# An antibody against the acidic face of a Rap1a domain protein

An aspartate stood on a helix in the middle of the site, with a lysine one turn before it and a tyrosine and a glutamate one turn after. It belonged to the target, a Rap1a immunity protein domain-containing protein from Rhizobiaceae. The binder was an antibody Fv. Every structure and binding verdict here came from prediction, not measurement.

Target sequence: MRAGIANEILRAACAATVALPLVSEAALAERADISNHAMLGKMDPDERYPFIAGIIEGIAYHRYKAGGKDSQAMNCVYDWFYDDAKAVDQIYESFAEFPDYPPASVIDALVSRKCGKQ

Starting design: VH: EVHLLESGGNLVQPGGSLRLSCAASGFTIDDHNMSWVRQAPGKGLEWVSGVYKLSTHADYADAVKGRFTITRDNSKNTLYLQMNSLRAEDTAIYYCAKGHGGNGITFIDSWGQGTLVTVSS VL: DIQMTQSPSSLSASVGDRVTITCQASQDIENDLAWYQQKPGKAPELRIYDATSLHTGVPSRFSGSGSGTDFTFTISSLQPEDIATYYCQQSKKRRFTFGPGTKVDIK

A model of the two together, with the target as the first chain:
Amino acid sequence: MRAGIANEILRAACAATVALPLVSEAALAERADISNHAMLGKMDPDERYPFIAGIIEGIAYHRYKAGGKDSQAMNCVYDWFYDDAKAVDQIYESFAEFPDYPPASVIDALVSRKCGKQ
Amino acid sequence: EVHLLESGGNLVQPGGSLRLSCAASGFTIDDHNMSWVRQAPGKGLEWVSGVYKLSTHADYADAVKGRFTITRDNSKNTLYLQMNSLRAEDTAIYYCAKGHGGNGITFIDSWGQGTLVTVSS
Amino acid sequence: DIQMTQSPSSLSASVGDRVTITCQASQDIENDLAWYQQKPGKAPELRIYDATSLHTGVPSRFSGSGSGTDFTFTISSLQPEDIATYYCQQSKKRRFTFGPGTKVDIK
Repeated sequence: MRAGIANEILRAACAATVALPLVSEAALAERADISNHAMLGKMDPDERYPFIAGIIEGIAYHRYKAGGKDSQAMNCVYDWFYDDAKAVDQIYESFAEFPDYPPASVIDALVSRKCGKQ
Repeated sequence: EVHLLESGGNLVQPGGSLRLSCAASGFTIDDHNMSWVRQAPGKGLEWVSGVYKLSTHADYADAVKGRFTITRDNSKNTLYLQMNSLRAEDTAIYYCAKGHGGNGITFIDSWGQGTLVTVSS
Repeated sequence: DIQMTQSPSSLSASVGDRVTITCQASQDIENDLAWYQQKPGKAPELRIYDATSLHTGVPSRFSGSGSGTDFTFTISSLQPEDIATYYCQQSKKRRFTFGPGTKVDIK
């Protein structure tokens, strides 16, 4: 759920940044539980795939940069996640197996299994 | 017991629209990849579209992309196919298809009886 | 998209004959292949999944083999109720594709 409403809230916060200390404390407190169970439990079903895809995009780009512009390392991640019919199901099954781990760590482990370690 | 019942097939003119329904029982459709597969008279099977379990993300065959929309309504345990800009080559029996739950499996383990869509002047 | 082919397109055999159908994928699909049986006027039904695994309730005369790009479906002793068209389907890549089908008749 990152609609234009989120952008409007961010703009309003920027316009009144000096006067809104309460926003920063509440936002910091919300980072305490980054387990995939807790994070996915807060999401509507239509938010889950874009969230996962965002993590995949970050992992793919990191492999590209860390490998010295290694397009093959990046494309392995893209070919797996976007083209393999099992990839999304494997991610959800791994979240269920490791519910207390952050989503990015679970997804990165799967990527390492499919595409090799960095 | 898993059961899939398609409905909404009809005779429609080219350029028309139609919405197919697939009422599911014996399982929760949100827990399974669900798809539509069609079969033109006297022809083979053609995958049309699918939607992932636990998600609204969908894929489409090139022949229907931009014209068809697959959706799932979890409160009614029902799968839909909205078909717009229909063409004669869309004439087929449309089957609702259930993917096997769990283990990243994509094969179809259950089929409905199908509903006939005829697109004709 | 992955193209699937099947051979033969049709066959006739006697009751008790061994029937063999082949399926080829245009690229490596590992073991992500299913076989469906469609009897005349009926919806398809799963027979084999993951290339070699027999679906629950399917008679043991049905079997599947192969991996990679070349797959075989076998009926060890053809029965009258096996009159159907048989389709292979790859499930390795999104946008599933089916083979064109093999029609099996009793002569």

Numbering is sequential along each chain. Antibody residues are marked VH or VL, and unmarked residues belong to the target.

At the start, VH met that aspartate, Asp89, along with Tyr92, Glu93 and a second helix bearing Asp46 and Tyr49. VL covered the stretch from Tyr82 to Lys86. Each mutant was made from, and compared with, the best design so far, called the incumbent.

## Asp89 and the Asp84 loop

The first change, VH N33I, replaced a CDR-H1 asparagine that hydrogen-bonded to Asp89. The mutant ranked lower and could not be placed reliably on the target. Isoleucine has no side-chain hydrogen-bond donor, and its branched hydrocarbon was probably a poor neighbour for the carboxylate.

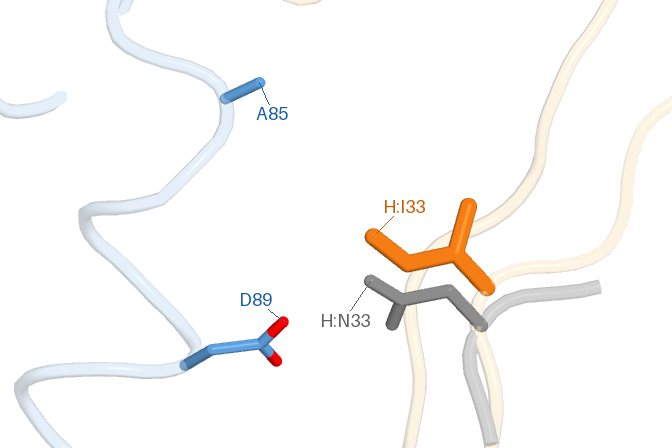
VH N33I is shown near Ala85 and Asp89, with the old side chain gray, the new one orange and target residues blue. Only one of the repeated predictions is pictured each time, with dashes for its possible hydrogen bonds; a bond that most other predictions lack is treated as absent in the text.

In CDR-L3, VL K92Y replaced a lysine that formed a salt bridge with Asp84 and a backbone-to-backbone hydrogen bond with Ala85. Predicted binding was reduced. No dependable model of the complex emerged, but a bulky ring may have been hard to accommodate beside this target loop.

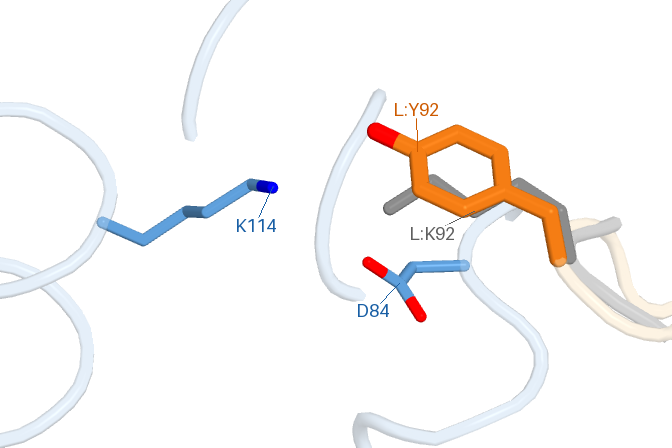
VL K92Y is shown with Asp84 and Lys114.

VH N103G/T106I altered CDR-H3, where the asparagine's backbone bonded to Glu93 and the threonine rested against Ala85. This mutant ranked higher and became the incumbent. VH Gly103 kept the backbone bond, while VH Ile106 lay against Lys86 and Asp89. The larger nonpolar side chain plausibly covered the carbon stems of those charged residues, although neither change was tested alone.

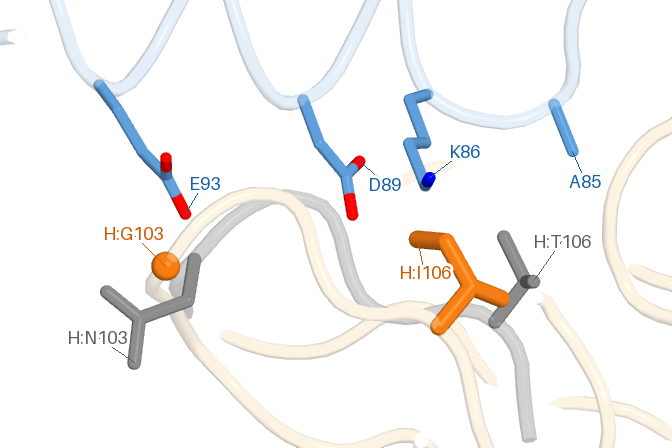
VH N103G/T106I is shown with Ala85, Lys86, Asp89 and Glu93.

VH N33Y/L54V changed the asparagine bonded to Asp89 and a CDR-H2 leucine that touched Tyr92 and, in the incumbent, bonded through its backbone to Arg48. Predicted binding was essentially unchanged, and the pair was not kept. VH Tyr33 only grazed Asp89, while VH Val54 preserved the leucine's contacts. Elsewhere, VH Lys53 gained a salt bridge to Glu93 and VL Arg94 reached Asp84. These gains may have offset the lost hydrogen bond.

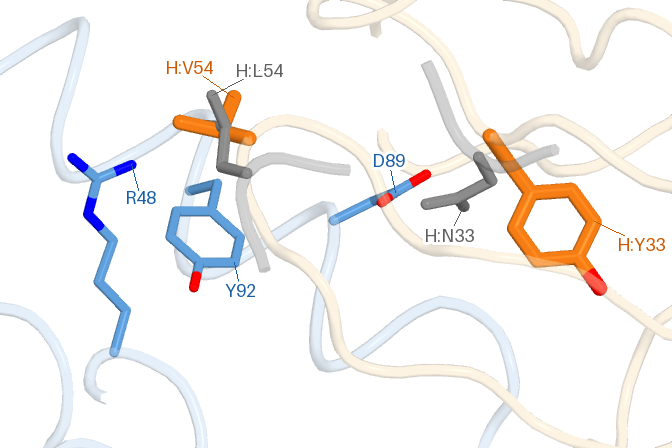
VH N33Y/L54V is shown with Arg48, Asp89 and Tyr92.

## From Tyr82 to Glu93

The next mutant combined VH G102K/G104H with VL K92E. VH Gly102 had brushed Glu93, and VH Gly104 had bonded to it through the backbone. VL Lys92 had held Asp84 and Ala85 while lying near the like charge of Lys114. The combination ranked far lower, and its placement was uncertain. A glutamate could have repelled Asp84, and side chains in place of the glycines could have distorted CDR-H3, but these effects could not be separated.

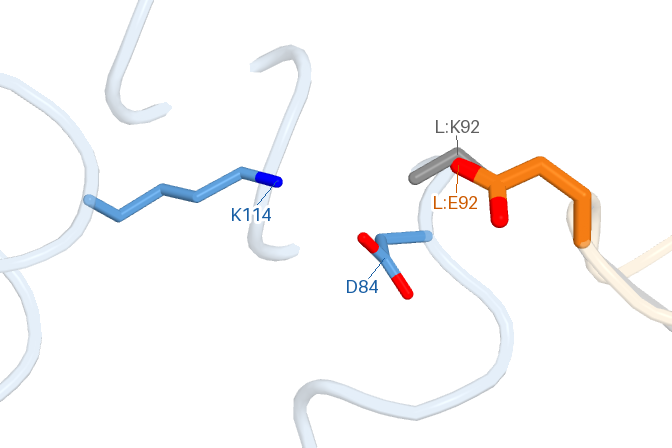
VL K92E is shown with Asp84 and Lys114.

VH K53F/G103H replaced a lysine lying across Asp89 and Tyr92, together with a glycine whose backbone bonded to Glu93. Predicted binding was greatly reduced, with no trustworthy structure to inspect. Losing a positive charge beside an acidic helix was one plausible cause, and crowding by either new ring was another.

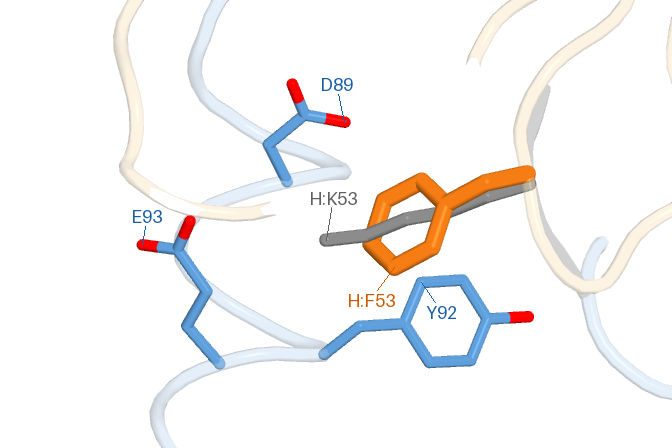
VH K53F is shown with Asp89, Tyr92 and Glu93.

VH T56K/G102R came together with VL R94M. The threonine had touched Pro45 and Asp46, and the glycine had just reached Glu93. The arginine had lain against Tyr82 and Asp83, hydrogen-bonding to the backbone of each. This mutant ranked far below the incumbent, and its contacts could not be assigned. Methionine cannot reproduce arginine's side-chain hydrogen bonding, though the long new VH side chains might also have interfered.

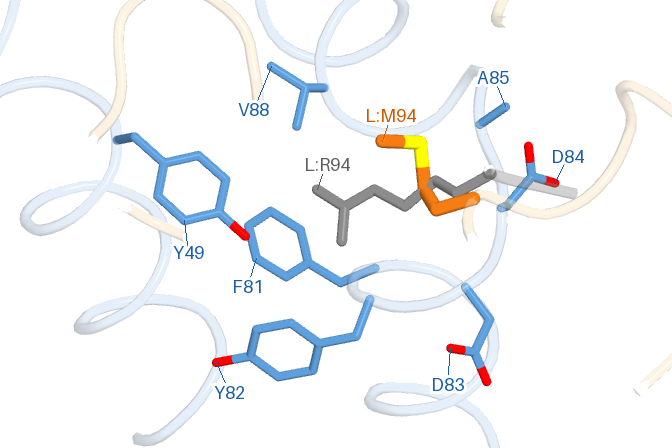
VL R94M is shown with Tyr49, Val88 and the stretch from Phe81 to Ala85.

VL D32Y/R94L changed the same arginine and the CDR-L1 aspartate that formed a salt bridge with Lys86. A large reduction in predicted binding followed. The model gave no reliable arrangement, but the pair had removed a complementary charge and a hydrogen-bond donor, and either loss could have mattered.

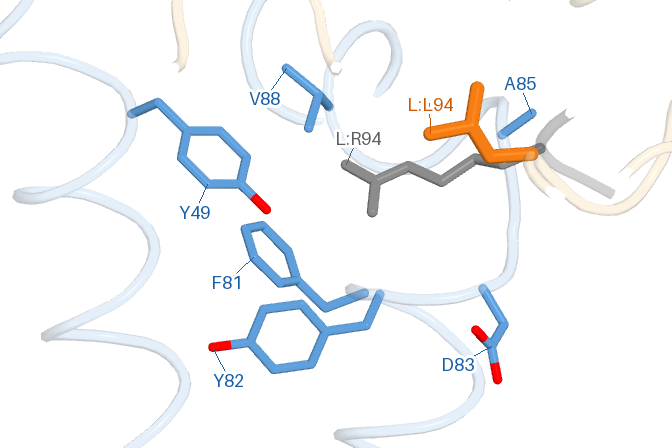
VL R94L is shown with Tyr49, Phe81, Tyr82, Asp83, Ala85 and Val88.

VH N33S put a smaller polar residue in place of the asparagine bonded to Asp89. It ranked lower, leaving the geometry of the complex in doubt. Serine was perhaps too short to make the same bond. Taken with the isoleucine and tyrosine mutants, this suggested that losing the bond was costly unless other contacts compensated.

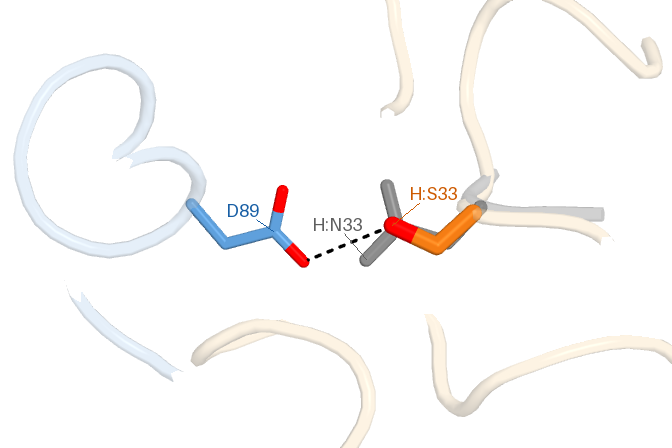
VH N33S is shown with Asp89.

## The Tyr49 patch and the margins

In CDR-H2, VH Y52L replaced a tyrosine nestled against Tyr49 and Val88. Predicted binding was greatly improved, and the mutant became the incumbent. Leucine touched the same residues, so a compact aliphatic group may simply have fitted this hydrophobic patch better.

The surrounding contacts shifted too. VH Lys53 gained a salt bridge to Asp89, and VH Ile106 reached Ala85. The hydrogen bonds from VH Asn33 to Asp89 and from VH Gly104 to Glu93 disappeared, as did the contact of VL Phe96 with Ala85. Part of the benefit may therefore have come from a reseating of the interface.

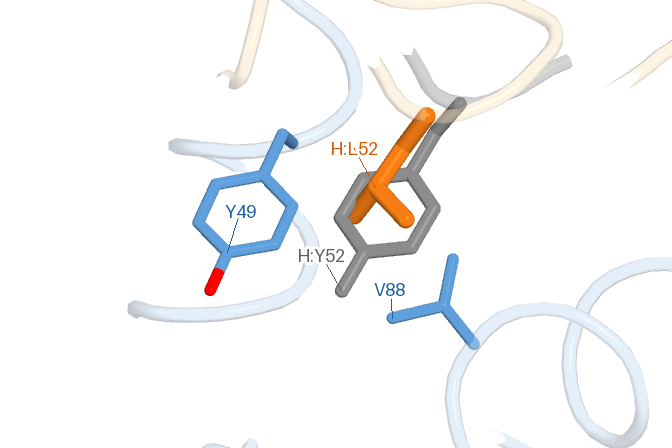
VH Y52L is shown with Tyr49 and Val88.

VL N31S altered a CDR-L1 asparagine that had no persistent contact with the target. The mutant ranked about level with the incumbent and was not retained. Serine found no lasting partner either, as might be expected just outside the interface.

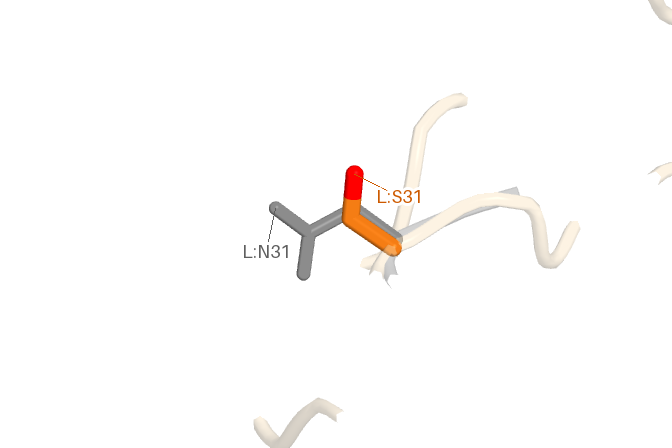
VL N31S is shown with no target residue near enough to draw.

VH T56S removed a methyl group from the threonine that leaned on Pro45 and Asp46. The change reduced predicted binding. Serine formed a hydrogen bond to Asp46 but lost the packing. A bond made in competition with water was probably worth less than the threonine's close fit.

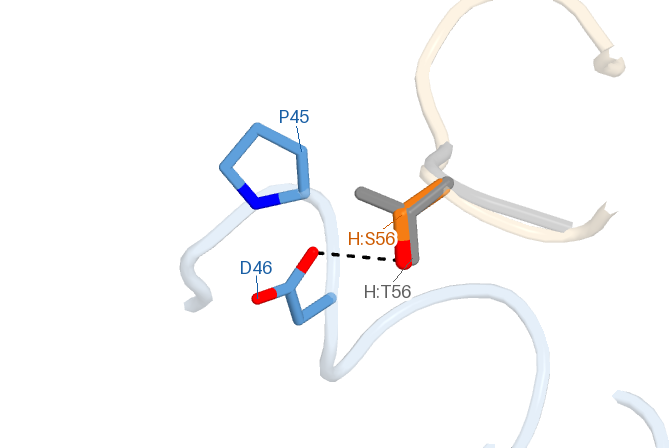
VH T56S is shown with Pro45 and Asp46.

## Either side of Lys86

VL K92N put a neutral amide in place of the lysine that paired with Asp84, bonded to Ala85 and lay near Lys114. Predicted binding stayed about the same, so the incumbent stood. The salt bridge vanished, the backbone bond to Ala85 survived, and VH Gly104 regained its bond to Glu93. Relief of repulsion from Lys114 may have helped balance the lost attraction. The earlier tyrosine result thus seemed more a matter of bulk than of missing charge.

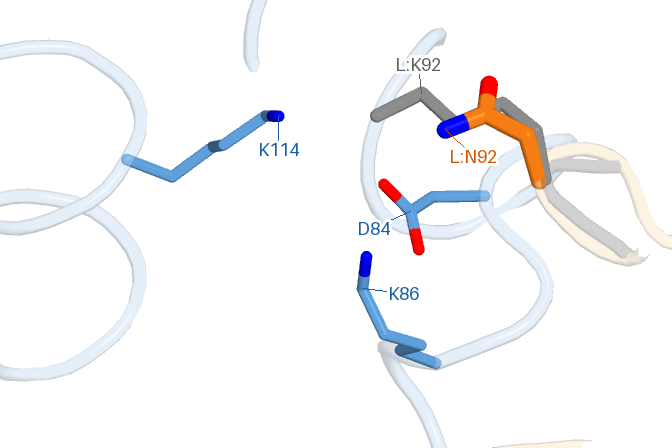
VL K92N is shown with Asp84, Lys86 and Lys114.

VH L54Q/G101Y/G102H spanned two loops. The leucine had touched Tyr92 and bonded through its backbone to Arg48. VH Gly101 had skimmed Asp89 and Glu93, while the backbone of VH Gly102 had bonded to Asp89. The mutant ranked higher and took over as the incumbent.

VH Tyr101 lay along Lys86, Asp89, Gln90 and Glu93, and hydrogen-bonded to Glu93. VH Gln54 kept the Arg48 bond but left Tyr92, VH His102 made no sustained contact, and VH Asn33 recovered its bond to Asp89. A tyrosine covering successive helical turns was the likeliest source of the gain, but no mutant isolated it.

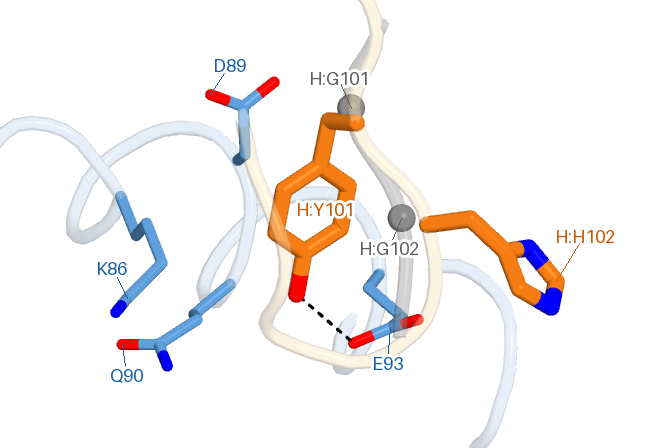
VH G101Y/G102H is shown with Lys86, Asp89, Gln90 and Glu93.

VL K92N was then made in this new incumbent, where the lysine still engaged Asp84 and Ala85 close to Lys114. The ranking was effectively unchanged, and lysine stayed. Asparagine again kept only the backbone bond to Ala85, while VL Glu30 gained a salt bridge to Lys86. In both backgrounds the Asp84 salt bridge appeared replaceable.

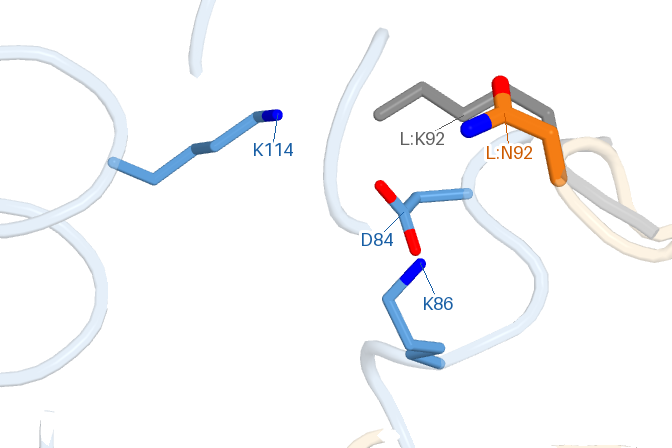
VL K92N is shown beside Asp84, Lys86 and Lys114.

## The whole interface

The best design carried VH Y52L/L54Q/G101Y/G102H/N103G/T106I with the original VL. It ranked far higher than the starting design, and its interface was predicted with confidence.

Final design: VH: EVHLLESGGNLVQPGGSLRLSCAASGFTIDDHNMSWVRQAPGKGLEWVSGVLKQSTHADYADAVKGRFTITRDNSKNTLYLQMNSLRAEDTAIYYCAKGHYHGGIIFIDSWGQGTLVTVSS VL: DIQMTQSPSSLSASVGDRVTITCQASQDIENDLAWYQQKPGKAPELRIYDATSLHTGVPSRFSGSGSGTDFTFTISSLQPEDIATYYCQQSKKRRFTFGPGTKVDIK

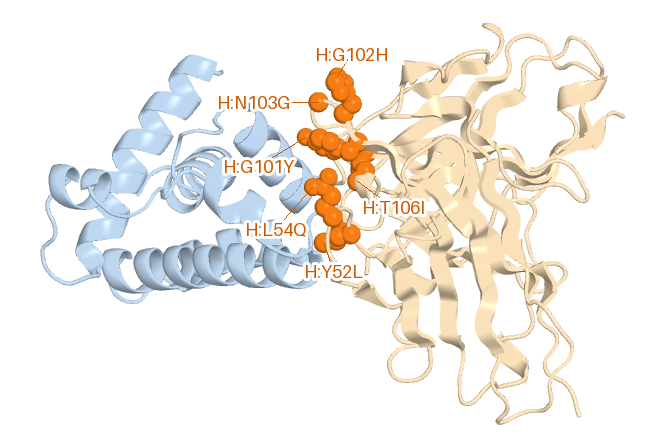
The final complex is shown with the target pale blue, the binder pale orange and the side chains that differ from the start as orange spheres.

The predictions favored close packing set among polar anchors. Against Tyr49 and Val88, they preferred leucine to tyrosine at VH 52, the clearest gain from a single change. Beside Pro45 and Asp46, they preferred threonine to serine at VH 56. Along the helix from Lys86 to Glu93, they favored a CDR-H3 with an aromatic hydrogen-bond donor at VH 101, glycine at VH 103 and an aliphatic side chain at VH 106, each supported only in combination with other changes.

The polar anchors retained were VH Asn33 and VH Lys53 at Asp89, VL Asp32 at Lys86, and VL Arg94 along the target backbone from Phe81 to Asp83. Of these, only the asparagine was changed alone. At VL 92, either lysine or asparagine served, both preserving the backbone bond to Ala85.

The predictions disfavored isoleucine or serine at VH 33, tyrosine at VL 92, and combinations that traded charged anchors for hydrophobic residues or placed an acid beside Asp84. Although the site was acidic, neither combination that added a positive charge at VH 102 improved predicted binding.